The starting design is a 65-residue minibinder with three helices, directed against the antibiotic biosynthesis monooxygenase of a Gemmatimonadota bacterium. How it sits on this target is uncertain, because modelling does not place it reliably. All structures and effects described here come from computation, and none has been measured by experiment.

Target sequence, which may be one domain of the protein: MRSRPLHSEGSSSSRRRCLAITRINQFQAKPGEAAALREFLRSVIGLIRDAPGCRSCELLSQHDDPTRLAIIEVWDSIDAHQAAASGIPPTLLKRAQTLFAGPAQGAYYDPVSEEATHD

Starting binder sequence: LSIPPDASYYLFQNTPAGRQMRRVVDLYEEYERTGGDPRIRAEFIAAREIFYRLAEREERERRAQ

## Design 1: S8A+V25W

Consider S8A+V25W. Relative to the starting design, the predicted affinity for the target is lowered. Binder Ser8, in the first helix, loses its hydroxyl group, while Val25, in the second, becomes a much larger aromatic residue. Neither binder can be placed reliably, so contacts cannot explain the decline or assign it to one mutation. The starting design is retained.

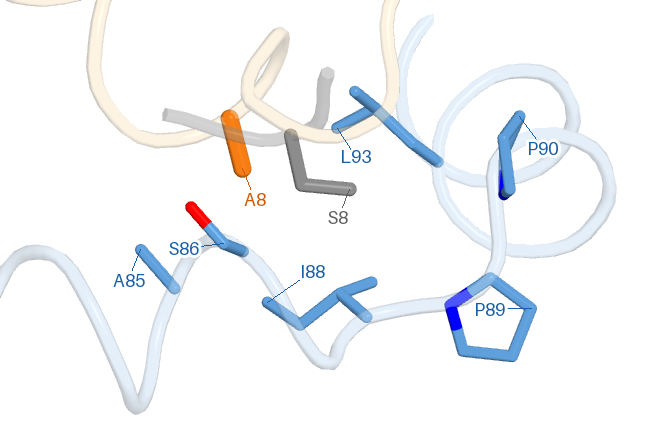
S8A is shown near target Ser86, Ile88 and Pro90, with the old side chain in gray, the new one in orange and target residues in blue. These views use one predicted model apiece and draw its polar contacts as dashes; a bond that most other predictions lack is treated as absent in the text.

## Design 2: I3K

With I3K in place, predicted binding falls below that of the starting design. The mutation puts a flexible, positively charged side chain in place of a hydrophobic one in the binder's N-terminal loop. The position may prefer a nonpolar residue, although both poses are too uncertain to show a lost contact. Ile3 is kept.

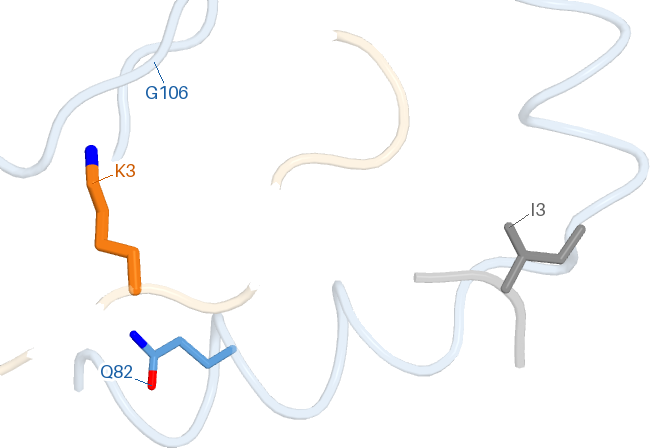
I3K is shown with target Gln82 and Gly106, the old binder being laid onto the new pose.

## Design 3: F12M

Modelled binding to the target, given F12M, rises above that of the starting design. The binder now takes a well-defined position, with Met12 of its first helix resting against target Phe27 and Leu93. Methionine remains hydrophobic but is narrower and more flexible than phenylalanine, so it may fit this nonpolar patch where a rigid ring cannot. F12M is carried forward.

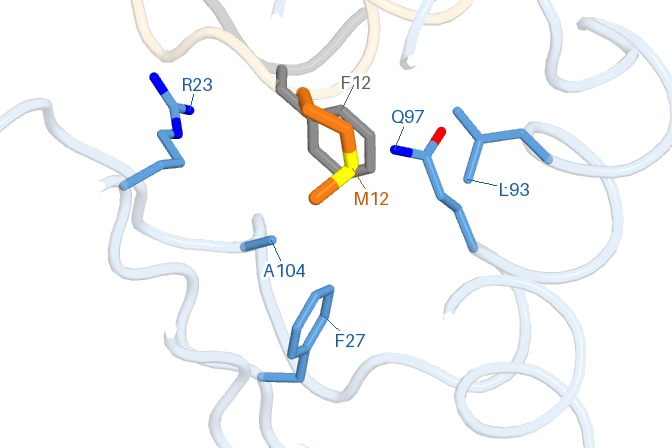
F12M is shown among target residues including Phe27, Leu93 and Ala104.

## Design 4: Q13Y

Consider Q13Y. Relative to the best design so far, the predicted affinity is greatly lowered. Binder Gln13, in the loop after the first helix, forms a hydrogen bond with target Arg23, whereas the tyrosine variant has no dependable placement. Loss of the amide, the bulk of the ring or both may be responsible. Gln13 is kept.

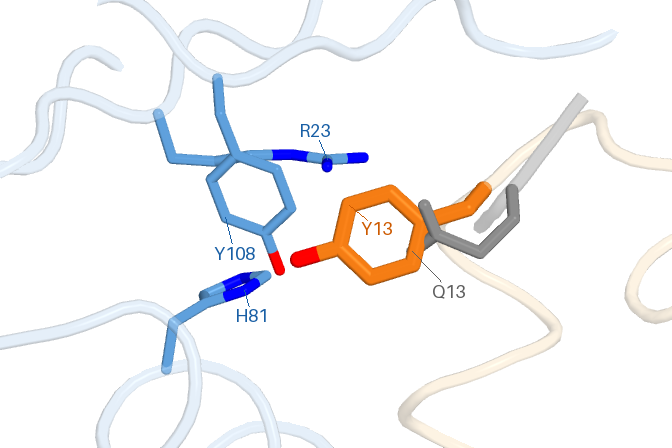
Q13Y is laid onto the earlier design's pose, beside target Arg23, His81 and Tyr108.

## Design 5: Y9F+Q13F

With Y9F+Q13F in place, computed binding falls. Before the change, binder Tyr9 in the first helix lies against target His81, Gln82 and Ala85, and binder Gln13 bonds to target Arg23. Afterwards the pose is uncertain. Both mutations remove hydrogen-bonding groups, which suggests that aromatic surface alone is insufficient at one or both positions. Neither is retained.

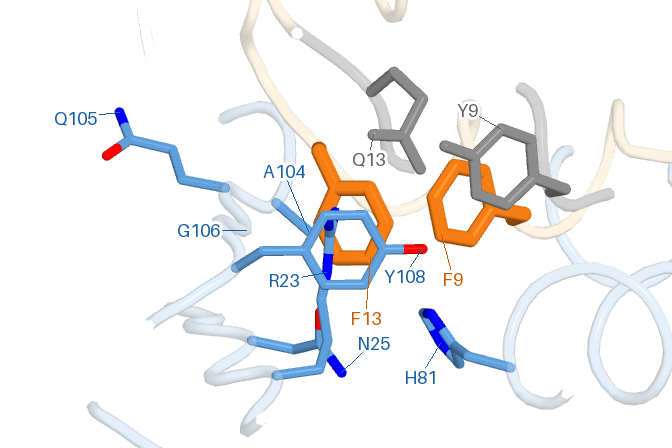
Y9F+Q13F is shown with nearby target residues including Arg23, His81 and Tyr108.

## Design 6: P5T

Predicted binding, given P5T, stays about level. Binder Pro5, in the N-terminal loop, only grazes target Ser86, and threonine does the same, as might be expected at the edge of an interface. Elsewhere, binder Leu11 loses its contact with target Lys94 without evident cost. The best design so far keeps Pro5.

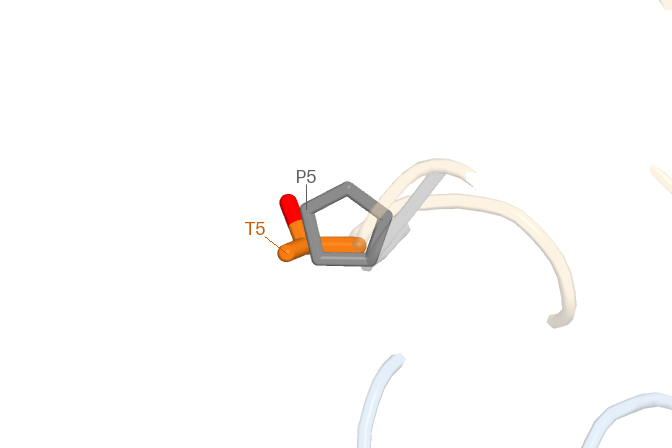
P5T is shown alone, as no target residue is close enough to be drawn.

## Design 7: D6N

Consider D6N. Relative to the best design so far, the computed affinity is raised. Aspartate and asparagine at this site in the binder's first helix both make only marginal contact with target Ser86, and binder Leu11 again loses contact with target Lys94. The contacts do not explain the gain, though removing a negative charge while preserving size and polarity may help. D6N is carried forward.

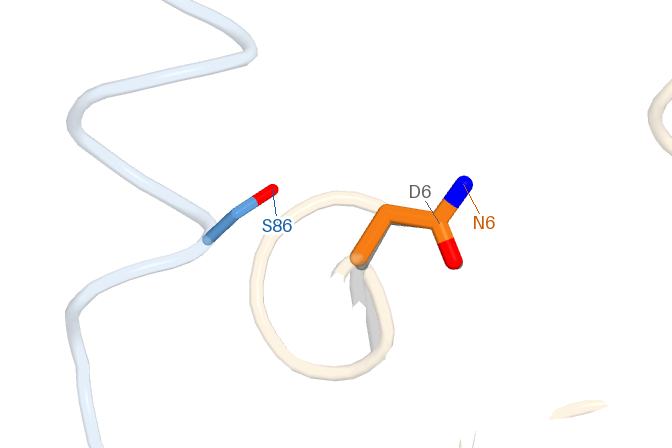
D6N is shown beside target Ser86.

## Design 8: R22Q+R62Y

With R22Q+R62Y in place, predicted binding rises. Binder Arg22, in the second helix, forms a hydrogen bond with target Gln97 but holds its positive charge close to target Lys94. Neutral glutamine bonds to both, plausibly turning a repulsion into a favorable contact. Position 62, in the binder's third helix, has no stable target contact before or after.

Elsewhere, binder Met12 gains contact with target Ala104 and binder Asn14 bonds to target Gln105, while target Lys94 loses its packing with binder Asp26 and its salt bridge with binder Glu29. The contacts point toward R22Q, but the two effects are not separated. Both mutations are carried forward.

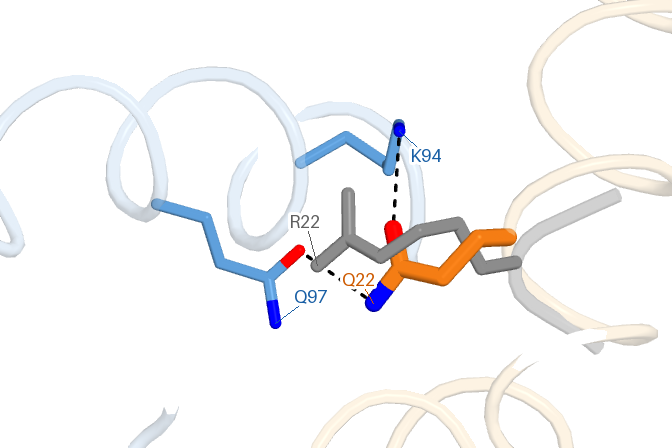
R22Q is shown with target Lys94 and Gln97.

## Design 9: S8T+Y9M

Modelled binding, given S8T+Y9M, drops sharply. Binder Ser8 sits against target Ile88 and forms a hydrogen bond with its backbone, while binder Tyr9 covers target His81, Gln82 and Ala85. The variant cannot be positioned reliably. The extra methyl group of threonine may crowd a close backbone contact, and methionine may be a poor substitute for a broad ring. The pair is discarded.

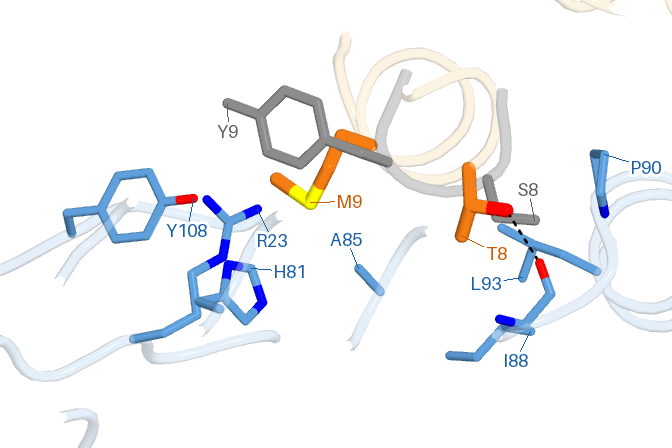
S8T+Y9M is shown among target residues including His81, Ala85, Ile88 and Tyr108.

## Design 10: L11E+Q22W

Consider L11E+Q22W. Against the best design so far, the predicted affinity is greatly lowered. Binder Leu11, in the first helix, contacts target Pro90, Leu93 and Lys94 in the parent design, and its backbone bonds to target Gln97. Glutamate would bring a charge into this largely nonpolar contact, while tryptophan replaces the compact amide that bonds to target Lys94 and Gln97. Either could account for the variant's ill-defined pose, and neither is kept.

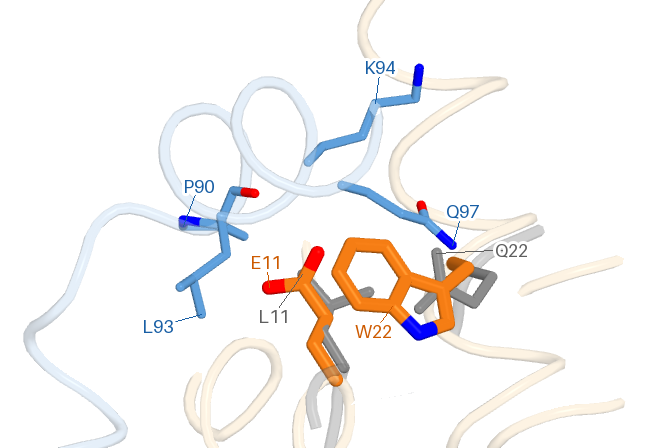
L11E+Q22W is shown with target Pro90, Leu93, Lys94 and Gln97.

## Design 11: Q22M+E49R

With Q22M+E49R in place, computed binding falls steeply. Binder Met22 lies against target Lys94 but lacks the hydrogen bonds that glutamine makes with target Lys94 and Gln97. Binder Asp26 regains its packing with that lysine and Glu29 its salt bridge, without rescuing the design. The lost bonds may matter, but so may the charge reversal at position 49 in the binder's third helix, although it has no stable target contact in either form. The pair is discarded.

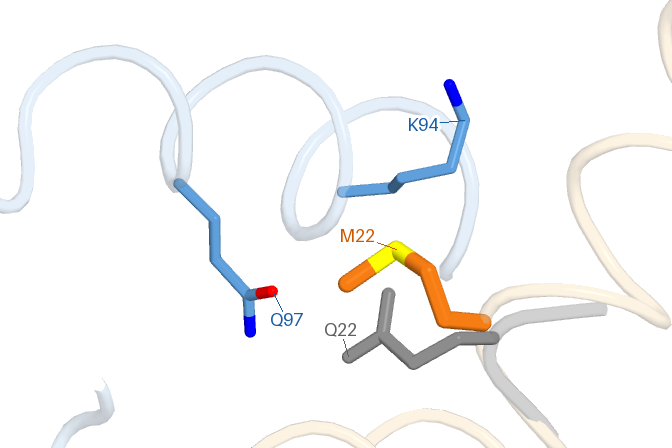
Q22M is shown beside target Lys94 and Gln97.

## Design 12: Q22Y

Predicted binding, given Q22Y, drops sharply. The binder's position becomes uncertain once tyrosine replaces the glutamine that bonds to target Lys94 and Gln97. Because the mutation is made alone, the loss can be assigned to position 22. In this sequence background, a slender amide appears to suit the two polar partners much better than a ring does. Gln22 is kept.

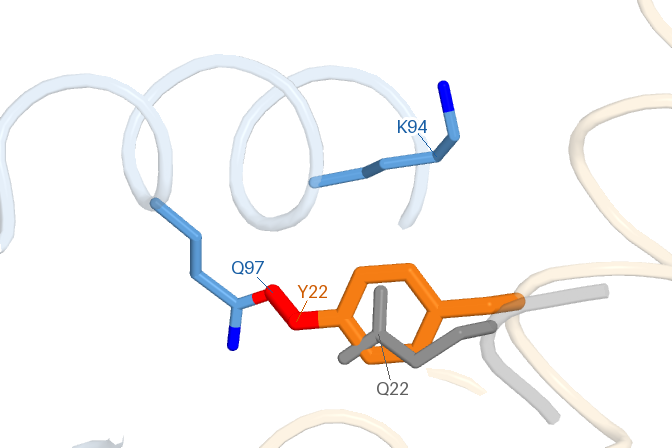
Q22Y is shown with target Lys94 and Gln97.

## Design 13: L11R+E29D

Consider L11R+E29D. Relative to the best design so far, the modelled affinity is greatly lowered. Arginine puts a charge where binder Leu11 meets target Pro90 and Leu93, and it could also repel target Lys94. In the binder's second helix, Glu29 rests on target Thr91, which the shorter aspartate may not reach. No reliable pose emerges to distinguish these explanations, and neither mutation is retained.

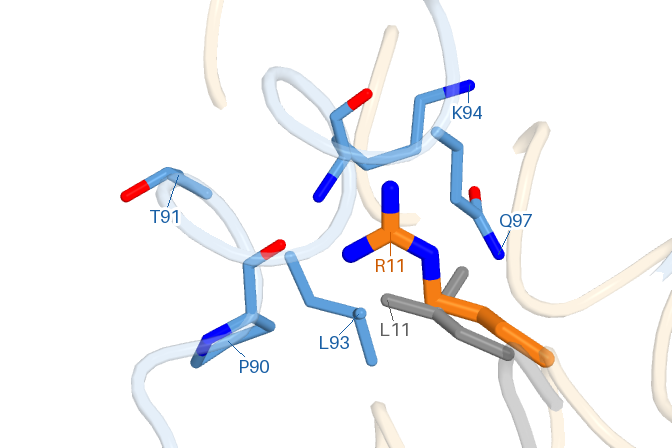
L11R is laid onto the earlier design's pose, near target Pro90, Leu93 and Lys94.

## Design 14: M21A+Y62R

With M21A+Y62R in place, predicted binding rises. The binder's third helix now engages the target: the restored Arg62 lies against target Ile78, binder Arg62 and Arg63 both form salt bridges with target Asp79, and binder Glu59 bonds to target Gln82. Binder Met12 exchanges its contact with target Ala104 for one with Phe100, and binder Asn14 loses its bond to target Gln105.

Position 21, in the binder's second helix, has no stable target contact as methionine or alanine. However, Arg62 also lacks one just before its replacement in design 8, so the smaller Ala21 may help indirectly, perhaps by letting the helices settle differently. Both mutations are carried forward.

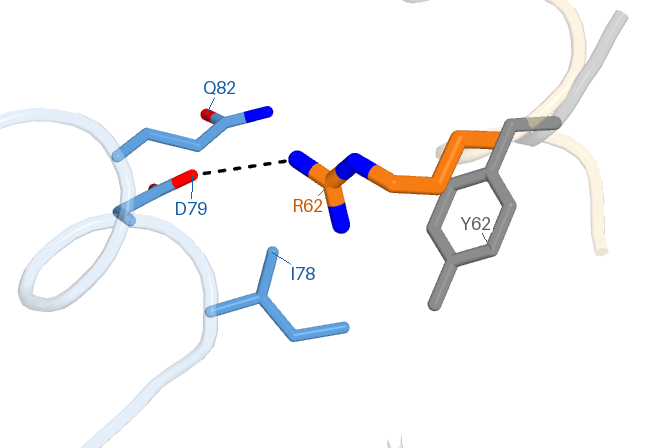
Y62R is shown with target Ile78, Asp79 and Gln82, the old binder being laid onto the new pose.

## Design 15: P5R

Computed binding, given P5R, stays about level. Like proline and threonine, arginine at this binder loop position only brushes target Ser86. Similar outcomes for such different side chains suggest that the position contributes little to the interface. Pro5 is kept.

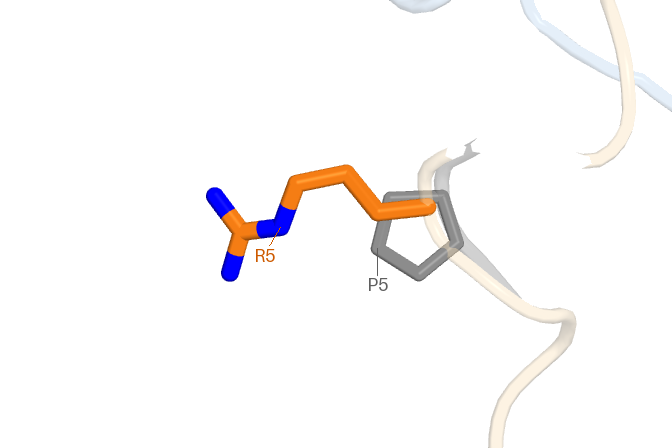
P5R is shown with no target residue near enough to be drawn.

## Design 16: N14P+Q22Y

Consider N14P+Q22Y. Relative to the best design so far, the predicted affinity is neither appreciably raised nor lowered. Proline removes the hydrogen bond between binder loop residue Asn14 and the backbone of target Ala104. Binder Tyr22 keeps glutamine's packing against target Lys94 but loses its bond to target Gln97. The contact of binder Met12 with target Phe100 and the salt bridge of binder Arg62 with target Asp79 also disappear.

New contacts may offset these losses: the backbone of binder Pro5 bonds to target Ser86, binder Val25 meets target Pro90, and binder Glu29 forms a salt bridge with target Lys94. The contrast with design 12 suggests that the cost of Tyr22 depends on the surrounding sequence. The pair is not carried forward.

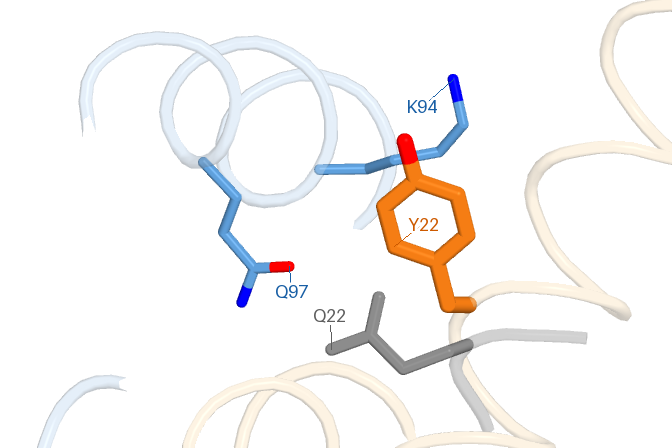
Q22Y is shown next to target Lys94 and Gln97.

## Design 17: Y9P+Q13V

With Y9P+Q13V in place, modelled binding falls steeply. Binder Tyr9 covers target His81, Gln82 and Ala85 and by now also bonds to target Tyr108, whereas proline reaches only Ala85. Proline may also distort the first helix, which would fit the loss of packing by binder Ser8 on target Ile88 and binder Met12 on target Leu93, along with the bond from binder Asn14 to target Ala104. Binder position 13 only skims target Arg23 before and after, though valine may share in the loss. Neither mutation is kept.

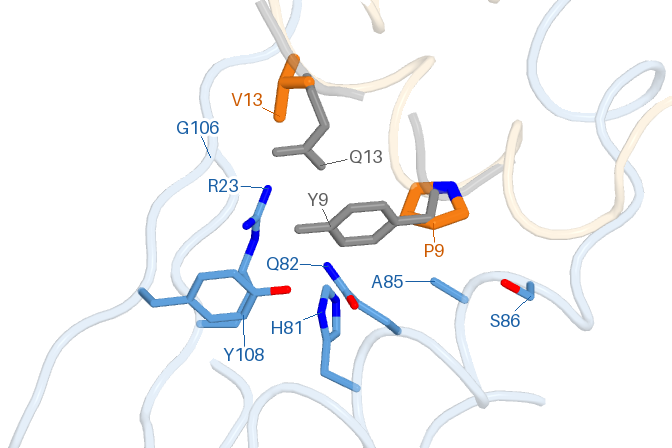
Y9P+Q13V is shown among target residues including Arg23, His81, Ala85 and Tyr108.

## Design 18: P4I+Y9V

Predicted binding, given P4I+Y9V, drops sharply. Binder Pro4, in the N-terminal loop, has no stable target contact, although its rigidity could matter. Valine is probably too short to cover the target helix as binder Tyr9 does, and its side chain cannot form a hydrogen bond with target Tyr108. The variant's placement is uncertain, and the pair is discarded.

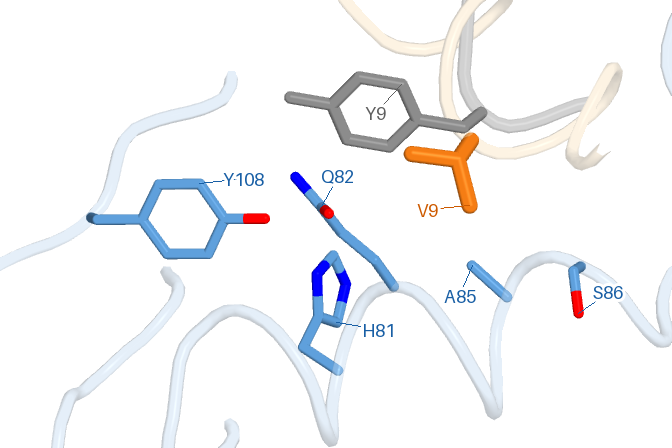
Y9V is shown near target His81, Gln82, Ala85 and Tyr108.

## Design 19: A7Y+N14I

Consider A7Y+N14I. Against the best design so far, the computed affinity is greatly lowered. Binder Ala7, in the first helix, sits against target Pro90, where tyrosine may not fit. Isoleucine removes the amide from binder Asn14, which bonds to the backbone of target Ala104. Design 16 tolerates losing that bond, making crowding at position 7 plausible, but the variant's pose is too uncertain to confirm this. Neither mutation is kept.

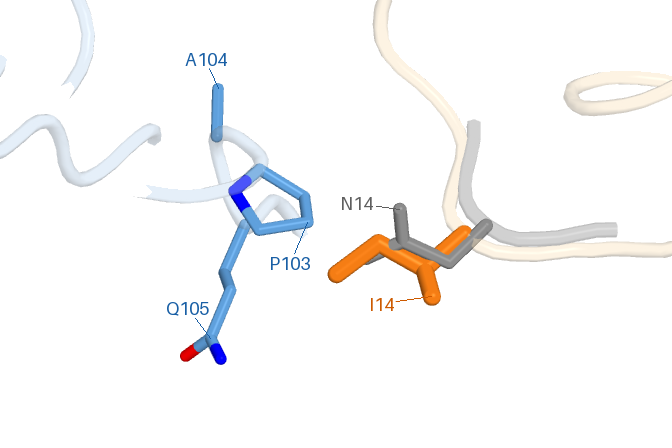
N14I is shown with target Pro103, Ala104 and Gln105.

## The best design and its interface

The best design overall is design 14, with this sequence: LSIPPNASYYLMQNTPAGRQAQRVVDLYEEYERTGGDPRIRAEFIAAREIFYRLAEREERERRAQ

It differs from the start by D6N+F12M+M21A+R22Q. It is predicted to bind far better, and its modelled interface is well defined.

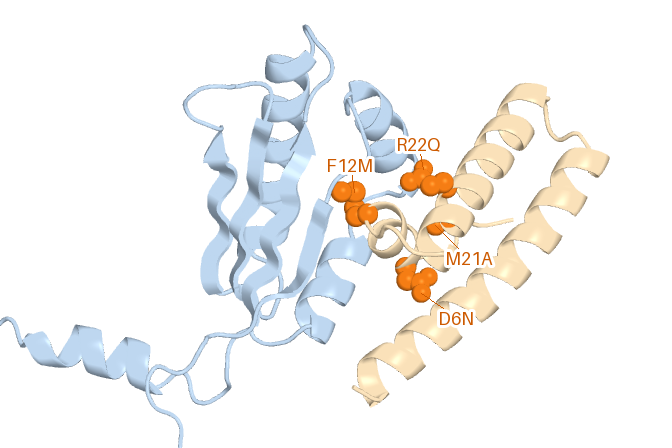
The whole final complex is shown with the target in pale blue, the binder in pale orange and the side chains that differ from the start as orange spheres.

The predictions favor an interface centered on the binder's first helix. Nonpolar Ile3, Ala7 and Leu11 gather around target Pro90, and flexible Met12, preferred over phenylalanine, meets target Phe27, Leu93 and Phe100. Alongside them, the binder's small Ser8 bonds to the backbone of target Ile88, and its Tyr9 supplies both a ring for the target helix and a hydrogen bond to target Tyr108.

Around this center, the favored binder has neutral amides at positions 6, 13 and 22, the last bonding to target Gln97. Binder Val25, Tyr28 and Glu29 lie against target Thr91. Complementary charges complete the interface, with binder Asp26 facing target Lys94 and binder Arg62 and Arg63 facing target Asp79, in a design with alanine at position 21. Binder position 5 tolerates varied side chains.

The predictions disfavor lysine at binder position 3, tyrosine at 13 and, in most of the designs tried, a large aromatic or nonpolar residue at 22. On the less direct evidence of paired mutations, they also argue against replacing Ser8 or Tyr9, adding bulk at position 7, or placing a charge of either sign at position 11.